# Tuning a minibinder against an alpha/beta hydrolase

The target is an alpha/beta hydrolase from a candidate bacterial phylum, possibly one domain of a larger protein.

Target sequence: MKSIIIIHGIGGYAGIHWQGWLADELEKLDYNVLMPEMPEADNPDRSEWLSTIKNLLKNVELKDLIIVGHSLGVTTALDFIEQSDQRINGLVSVSGFAEDYGAELNGEFLKQKNLDFKKIRDNLSWLQYYMEMTIPMLPKKP

Its site combines a helical stretch around W18, W21 and L22 with an extended segment from W126 to M137.

The starting minibinder has 73 residues: QHERVEISVLDPYRLIARRNDDNVEVDSVTSSPDGRVFTVEADVDGTSDAEVILLLQNSNGSLALIRIRFKPQ

Here is the predicted structure of the unmutated complex.
Amino acid sequence: MKSIIIIHGIGGYAGIHWQGWLADELEKLDYNVLMPEMPEADNPDRSEWLSTIKNLLKNVELKDLIIVGHSLGVTTALDFIEQSDQRINGLVSVSGFAEDYGAELNGEFLKQKNLDFKKIRDNLSWLQYYMEMTIPMLPKKP
Amino acid sequence: QHERVEISVLDPYRLIARRNDDNVEVDSVTSSPDGRVFTVEADVDGTSDAEVILLLQNSNGSLALIRIRFKPQ
């Protein structure tokens, strides 16, 4: 069974805006979509978030699992992948591209936690970063 | 205001789905025959931020998300 887990970020909730849309589209493709409500989202604890997804994923075939993380959800995904003794199929990293605190916060957490990125990369078949383009709109001619 | 955006990717992808904010109307999303260039044509109102998100997938099942943000000057 193809499974995908979508992990929201700090201050978020299961299915927030585009994440709900993404879950719906992936269900049309016959993915089993997991979209947990992460505990204390306004004041998150990194180890509690990791424990939450470990418990949710304990019976999931990790070789077929895709993880989609947003902001702090990416940090939780990286913790899970690092500690996994099985290879995960893929990770889509969505690093809070709308606000400085989202992108910078992910960077600061990664610096503070000493993640083994070689082990993480070796535990993934693929990794994609969220791509963002900004198009300035020109003013109308008076 | 009509906007035309081209996105190039290094590997072939297929467009699976798209999402747009209420203040942007997507006229079309077309892909090149080799799946490496996606052209988005959209009408935006120009008064506030607007976004379009593309969900792409390659033949290996890898997923990609592309966010196109239109910002007022």

The binder's strand 6 pairs with the backbone of target M131, M133, I135 and M137, while strands 2 and 5 lie against the helix. All structures and binding outcomes here are computed, not measured. Each trial applies swaps to the baseline, the best design so far. Swapped residues always belong to the binder.

## Trial 1: R19→E, R67→A, Q73→N

With R19→E, R67→A and Q73→N, the predicted interface is worse than the baseline's. On strand 2, E19 keeps target W21 but loses W18. On strand 6, A67 retains its backbone hydrogen bonds but gives up the salt bridge to target E132. The terminal N73 trades target P136 and M137 for L138. Several contacts disappear together, so no single swap can be blamed.

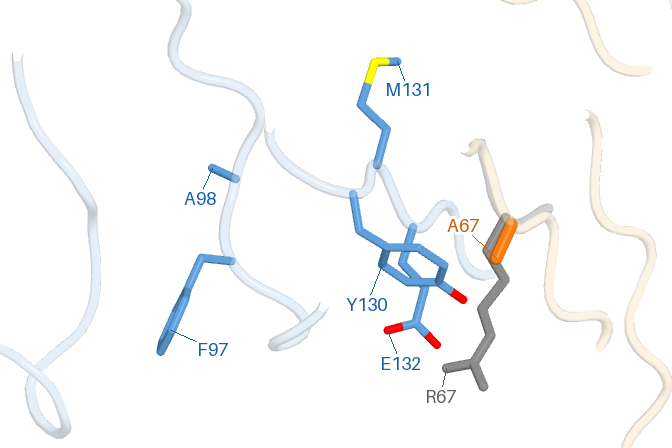
R67→A near target Y130, M131 and E132, with the old side chain gray, the new one orange and target residues blue. These views use one predicted model apiece and draw its polar contacts as dashes; some don't hold up in repeat predictions, and the text doesn't count them.

## Trial 2: Y13→F, L65→I

With Y13→F and L65→I in place, the target is predicted to be engaged less well. Removing the hydroxyl from loop residue 13 removes its hydrogen bond to target Q128. On strand 6, I65 still touches target W18 but exchanges L22 for V92. Isoleucine branches closer to the backbone than leucine and may fit this hydrophobic patch less well, though the lost hydrogen bond could also be responsible.

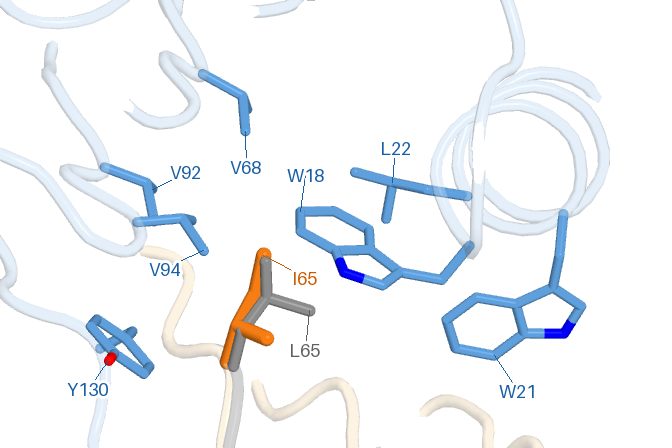
L65→I among target W18, L22 and V92.

## Trial 3: R69→I, Q73→I

Following R69→I and Q73→I, predicted binding is about the same. On strand 6, I69 loses the salt bridge to target E132 but keeps its backbone bonds to M133 and I135. I73 adds contact with target L138. The salt bridge appears dispensable, unless the new contact offsets it.

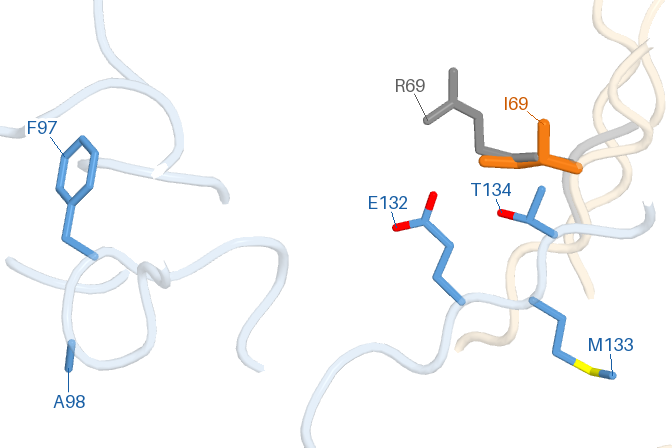
R69→I beside target E132, M133 and T134.

## Trial 4: E3→D, R19→N, I53→T

The modelled interface for E3→D, R19→N and I53→T is poorer than the baseline's. Position 3 is marginal before and after. N19 loses target W18, while T53 on strand 5 puts a polar hydroxyl near W18 and W21. Binder L65 also loses its backbone bond to target M131. Poorer cover of the tryptophans and looser strand pairing are both plausible causes.

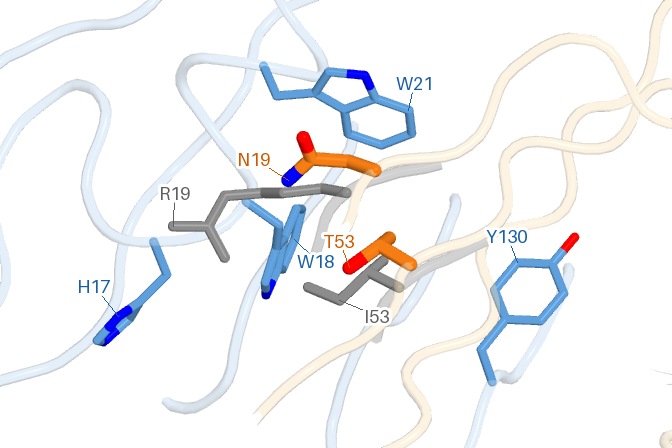
I53→T and R19→N near target W18 and W21.

## Trial 5: R18→K, L55→R

With R18→K and L55→R, the target is predicted to be engaged far less well, and no reliable complex emerges. R18 only grazes target W21 in the baseline, whereas L55 on strand 5 rests against L22. Forcing a charge onto that hydrophobic surface is the likelier problem.

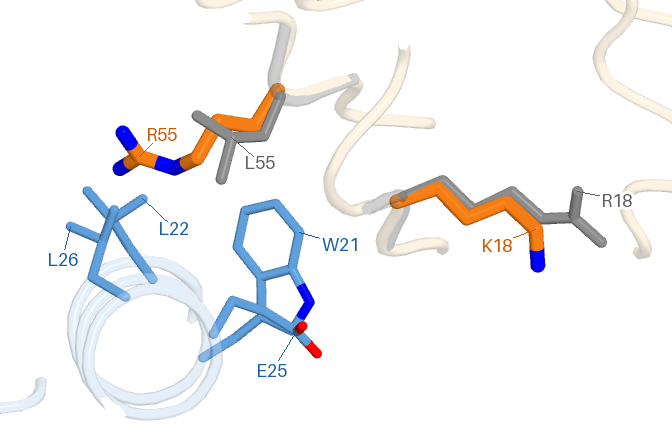
L55→R and R18→K, overlaid on the earlier pose near target W21, L22 and E25.

## Trial 6: Q1→M, I7→V

After Q1→M and I7→V, expected binding is essentially unchanged. M1 turns a glancing terminal contact into packing against target L138 and K140. On strand 1, the smaller V7 still reaches target M133. The extra contact at the rim brings no evident gain.

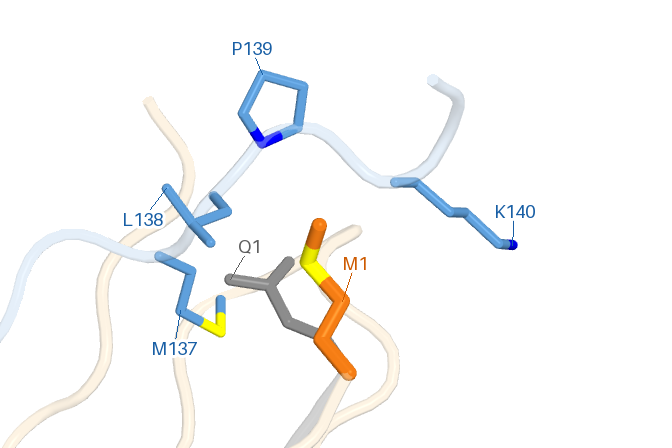
Q1→M beside target M137, L138 and K140.

## Trial 7: I7→F, R19→L

For I7→F with R19→L, the computed interface falls below the baseline's. F7 still meets target M133, which binder I68 now touches too, and L19 retains both W18 and W21. The contacts do not explain the decline.

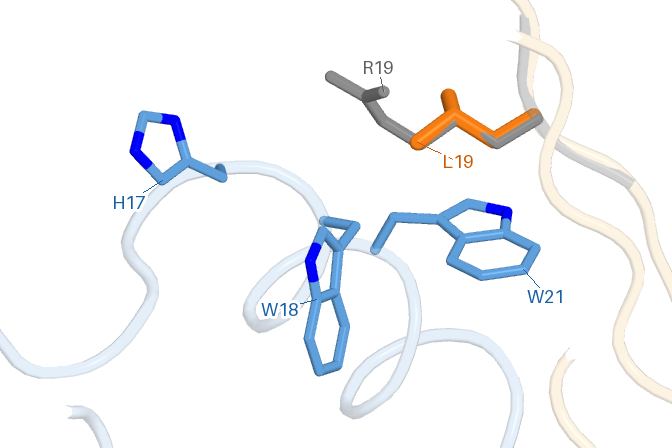
R19→L near target H17, W18 and W21.

## Trial 8: R18→L, Q73→W

With R18→L and Q73→W, the target is engaged about as well as before in the model. L18 stays at the fringe of target W21. W73 keeps the backbone bond to target M137 while its packing shifts from P136 and M137 to L138. The chain end seems to tolerate a large ring without profiting from it.

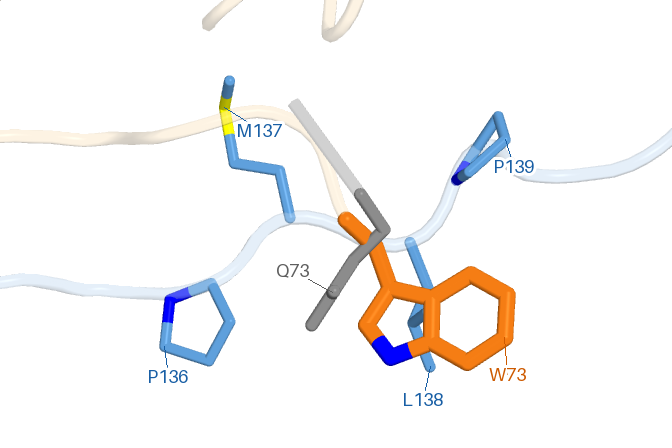
Q73→W beside target P136, M137 and L138.

## Trial 9: I16→F, F70→L, K71→R

Following I16→F, F70→L and K71→R, predicted binding drops sharply. On strand 2, F16 presses against target E25 and L29, where isoleucine only brushed L29. On strand 6, L70 keeps target I135 and M137, and R71 keeps T134 and its backbone bonds. Binder V5 loses target M133. Added bulk at 16 or the missing ring at 70 may disturb the fit, but the contacts poorly explain so large a drop.

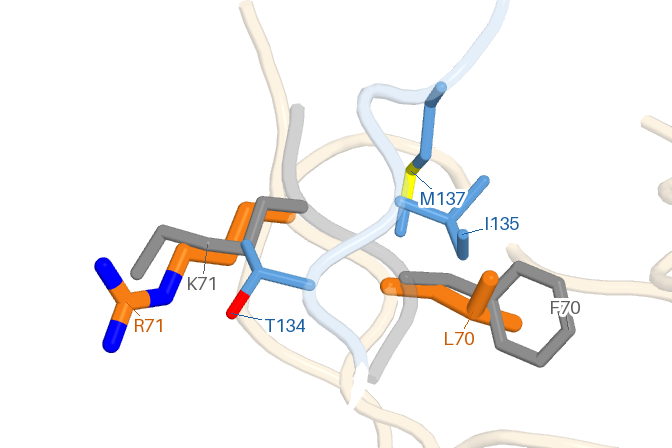
K71→R and F70→L along target T134, I135 and M137.

## Trial 10: A64→F, R69→M

The predicted interface with A64→F and R69→M is better than the baseline's. A64 on strand 6 has no consistent target contact, whereas F64 reaches Q128, Y130 and M131. M69 gives up the salt bridge to target E132 and keeps its backbone bonds. A large hydrophobic side chain covering unused surface probably drives the gain, although neither swap is tested alone. Both enter the baseline.

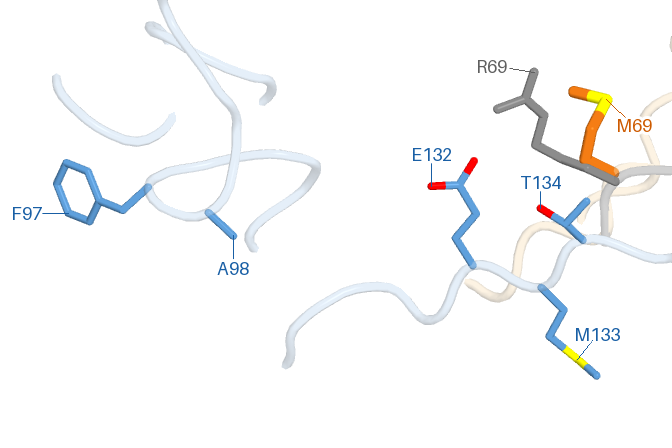
R69→M beside target E132, M133 and T134.

## Trial 11: G46→K, L65→D, F70→H

With G46→K, L65→D and F70→H, modelled engagement is far worse, with no dependable placement of the binder. G46 is a loop residue at the edge of target M137. D65 replaces the leucine against target L22 with a charge, and H70 brings a polar ring to I135 and M137. Burying polar groups without partners is costly and could explain the result.

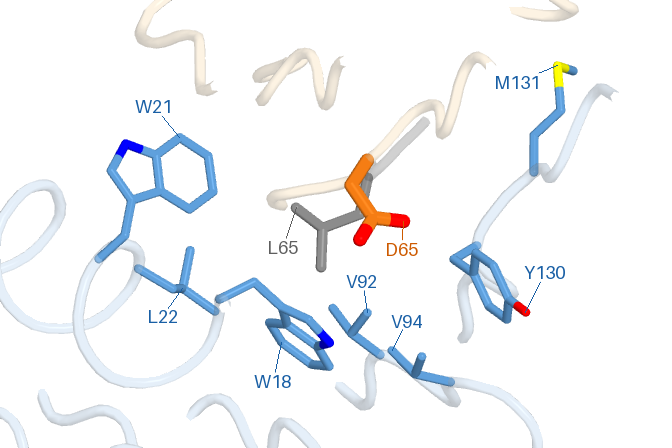
L65→D, overlaid on the earlier pose among target W18, L22 and V92.

## Trial 12: Q57→V, L65→K, K71→S

After Q57→V, L65→K and K71→S, predicted binding is greatly reduced and the arrangement becomes uncertain. Valine on strand 5 cannot make Q57's hydrogen bond to target Y31, and serine offers T134 less surface than lysine. K65 brings the opposite charge from D65 to the same patch, suggesting that neither sign suits it.

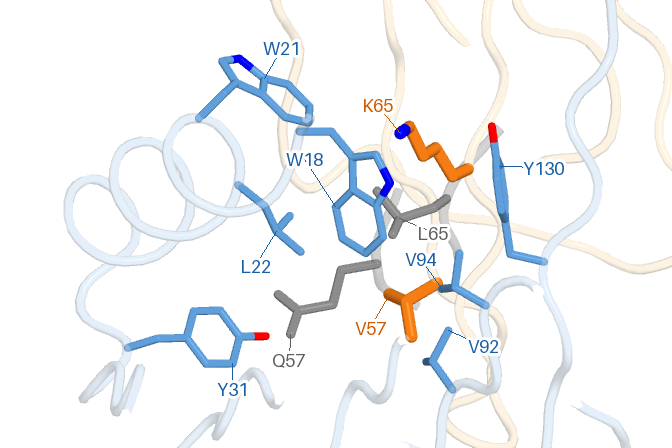
L65→K and Q57→V near target L22, Y31 and V92.

## Trial 13: E6→Y, L65→E, F70→Y

The computed interface for E6→Y, L65→E and F70→Y is far worse than the baseline's, and the binder finds no convincing position. E6 on strand 1 scarcely meets target M133, and Y70 preserves the ring that faces I135 and M137. A charge at position 65 is again the leading suspect.

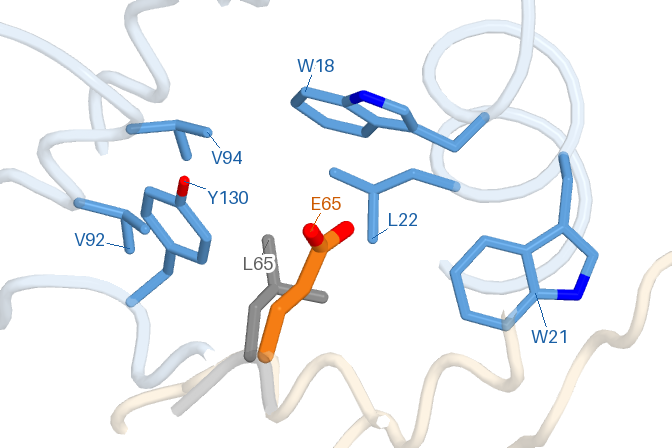
L65→E, overlaid on the earlier pose among target W18, L22 and V92.

## Trial 14: R18→Y, S62→E

With R18→Y and S62→E, the target is predicted to be engaged better. Y18 still only skims target W21, but binder L55 now packs against that ring. On strand 6, E62 contacts target W126, as serine did. The longer side chain may cover W126 more fully, though these small changes leave the cause unclear. Both swaps carry forward.

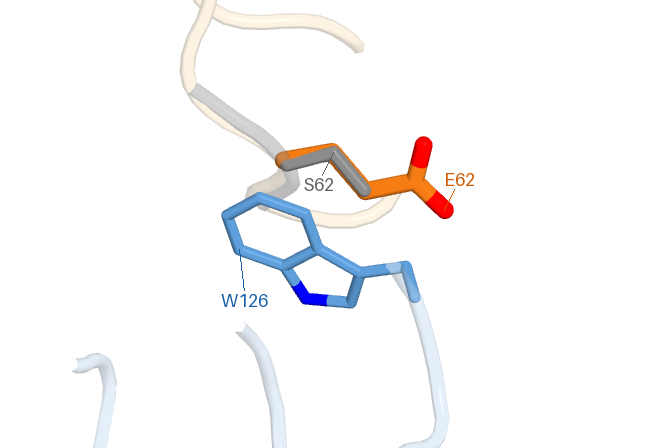
S62→E beside target W126.

## Trial 15: R19→Y, I53→V, R67→E

Following R19→Y, I53→V and R67→E, predicted binding is enhanced. Y19 keeps target W18 and W21 and adds packing and a hydrogen bond with H17. V53, smaller but still nonpolar, retains both tryptophans. Binder D21 and E51 gain hydrogen bonds to target H17 and W18, respectively, and L65 packs against W18.

E67 keeps its backbone bonds but replaces the salt bridge to target E132 with a nearby like charge. The richer network around the helix plausibly outweighs any repulsion, and it suggests that the lost salt bridge alone did not decide trial 1. All three swaps join the baseline.

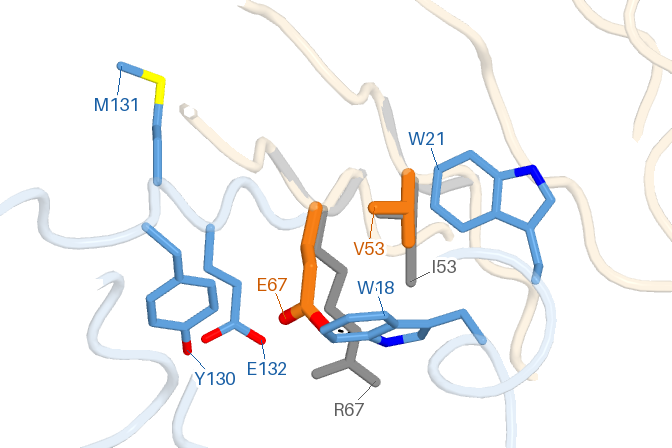
R67→E and I53→V near target W18, W21, Y130 and E132.

## Trial 16: M69→S, F70→Y

With M69→S and F70→Y, the predicted interface roughly matches the baseline's. S69 loses contact with target E132 but preserves the strand pairing, and Y70 still covers I135 and M137. Binder E51 loses its bond to target W18. Tyrosine is tolerated at 70 here, which strengthens the case against L65→E in trial 13. The baseline stays.

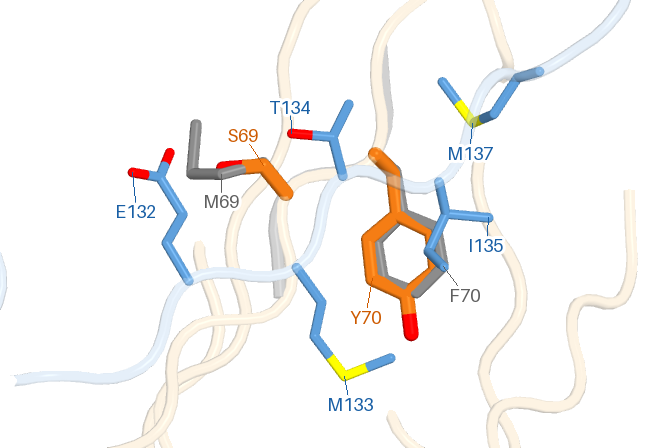
M69→S and F70→Y along target E132, I135 and M137.

## Trial 17: E62→I, F64→L, E67→R

With E62→I, F64→L and E67→R in place, modelled engagement is about equal to the baseline's. I62 adds target Q128 to its W126 contact, while L64 keeps Q128 and M131 but loses Y130. R67 removes the like charge near target E132 and hydrogen-bonds to S95. Binder E51 and L65 lose target W18 and V92, respectively. Gains and losses may cancel, and the swaps are not kept.

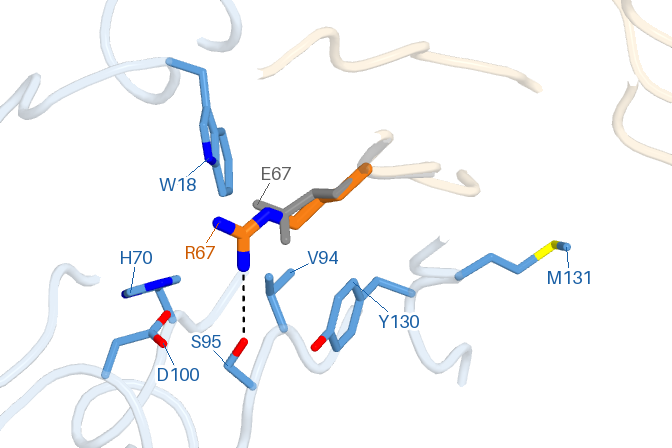
E67→R near target S95, Y130 and M131.

## Trial 18: Q1→I, Y18→D

Following Q1→I and Y18→D, predicted binding is much weaker, and no trustworthy complex forms. Q1 is peripheral and accepted methionine earlier. Y18 now makes a backbone hydrogen bond to target W21. Aspartate favors strands poorly and would sit near acidic target E25, so it may unsettle this edge, though that remains an inference.

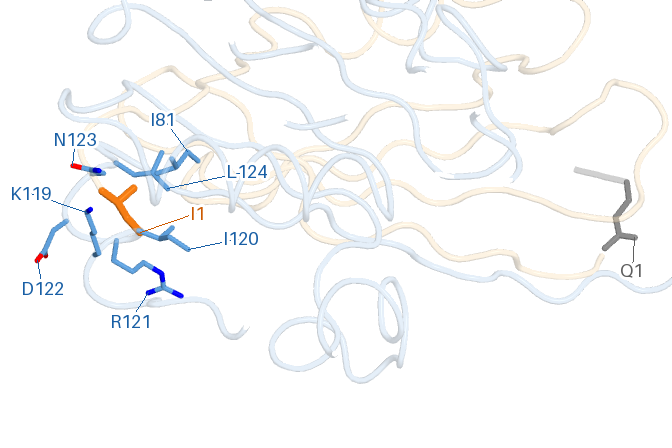
Q1→I, overlaid on the earlier pose, with target K119, R121 and D122 among the residues drawn.

## The resulting design

The best design comes from trial 15 and carries R18→Y, R19→Y, I53→V, S62→E, A64→F, R67→E and R69→M. Its interface is predicted with confidence and is modelled as far better than the starting one.

Final sequence: QHERVEISVLDPYRLIAYYNDDNVEVDSVTSSPDGRVFTVEADVDGTSDAEVVLLLQNSNGELFLIEIMFKPQ

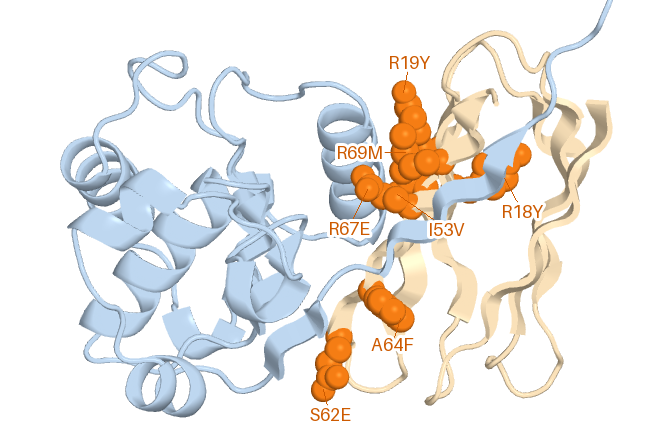
The whole final complex, with the target pale blue, the binder pale orange and side chains that differ from the start as orange spheres.

## What this target wants from a binder

The predictions favor a strand that pairs with target M131 through M137, using the backbone of binder positions 65, 67, 69, 71 and 73. Along it, they favor a large hydrophobic residue at 64, leucine at 65 and phenylalanine or tyrosine at 70. Salt bridges to target E132 appear optional, and positions 62, 67, 69 and 73 accept varied side chains.

Against the helix, they favor tyrosine at 19 to reach target H17 while covering W18 and W21, a nonpolar branched residue at 53 and leucine at 55. The best design also has tyrosine at 18 and keeps hydrogen bonds from Y13 and Q57 to target Q128 and Y31. Since all swaps come in groups, these individual preferences are inferred.

Above all, the predictions argue against charge at 65. Arginine at 55, aspartate at 18 and the combination of I16→F, F70→L and K71→R are also best avoided, while extra hydrophobic bulk at the chain ends offers no clear predicted benefit.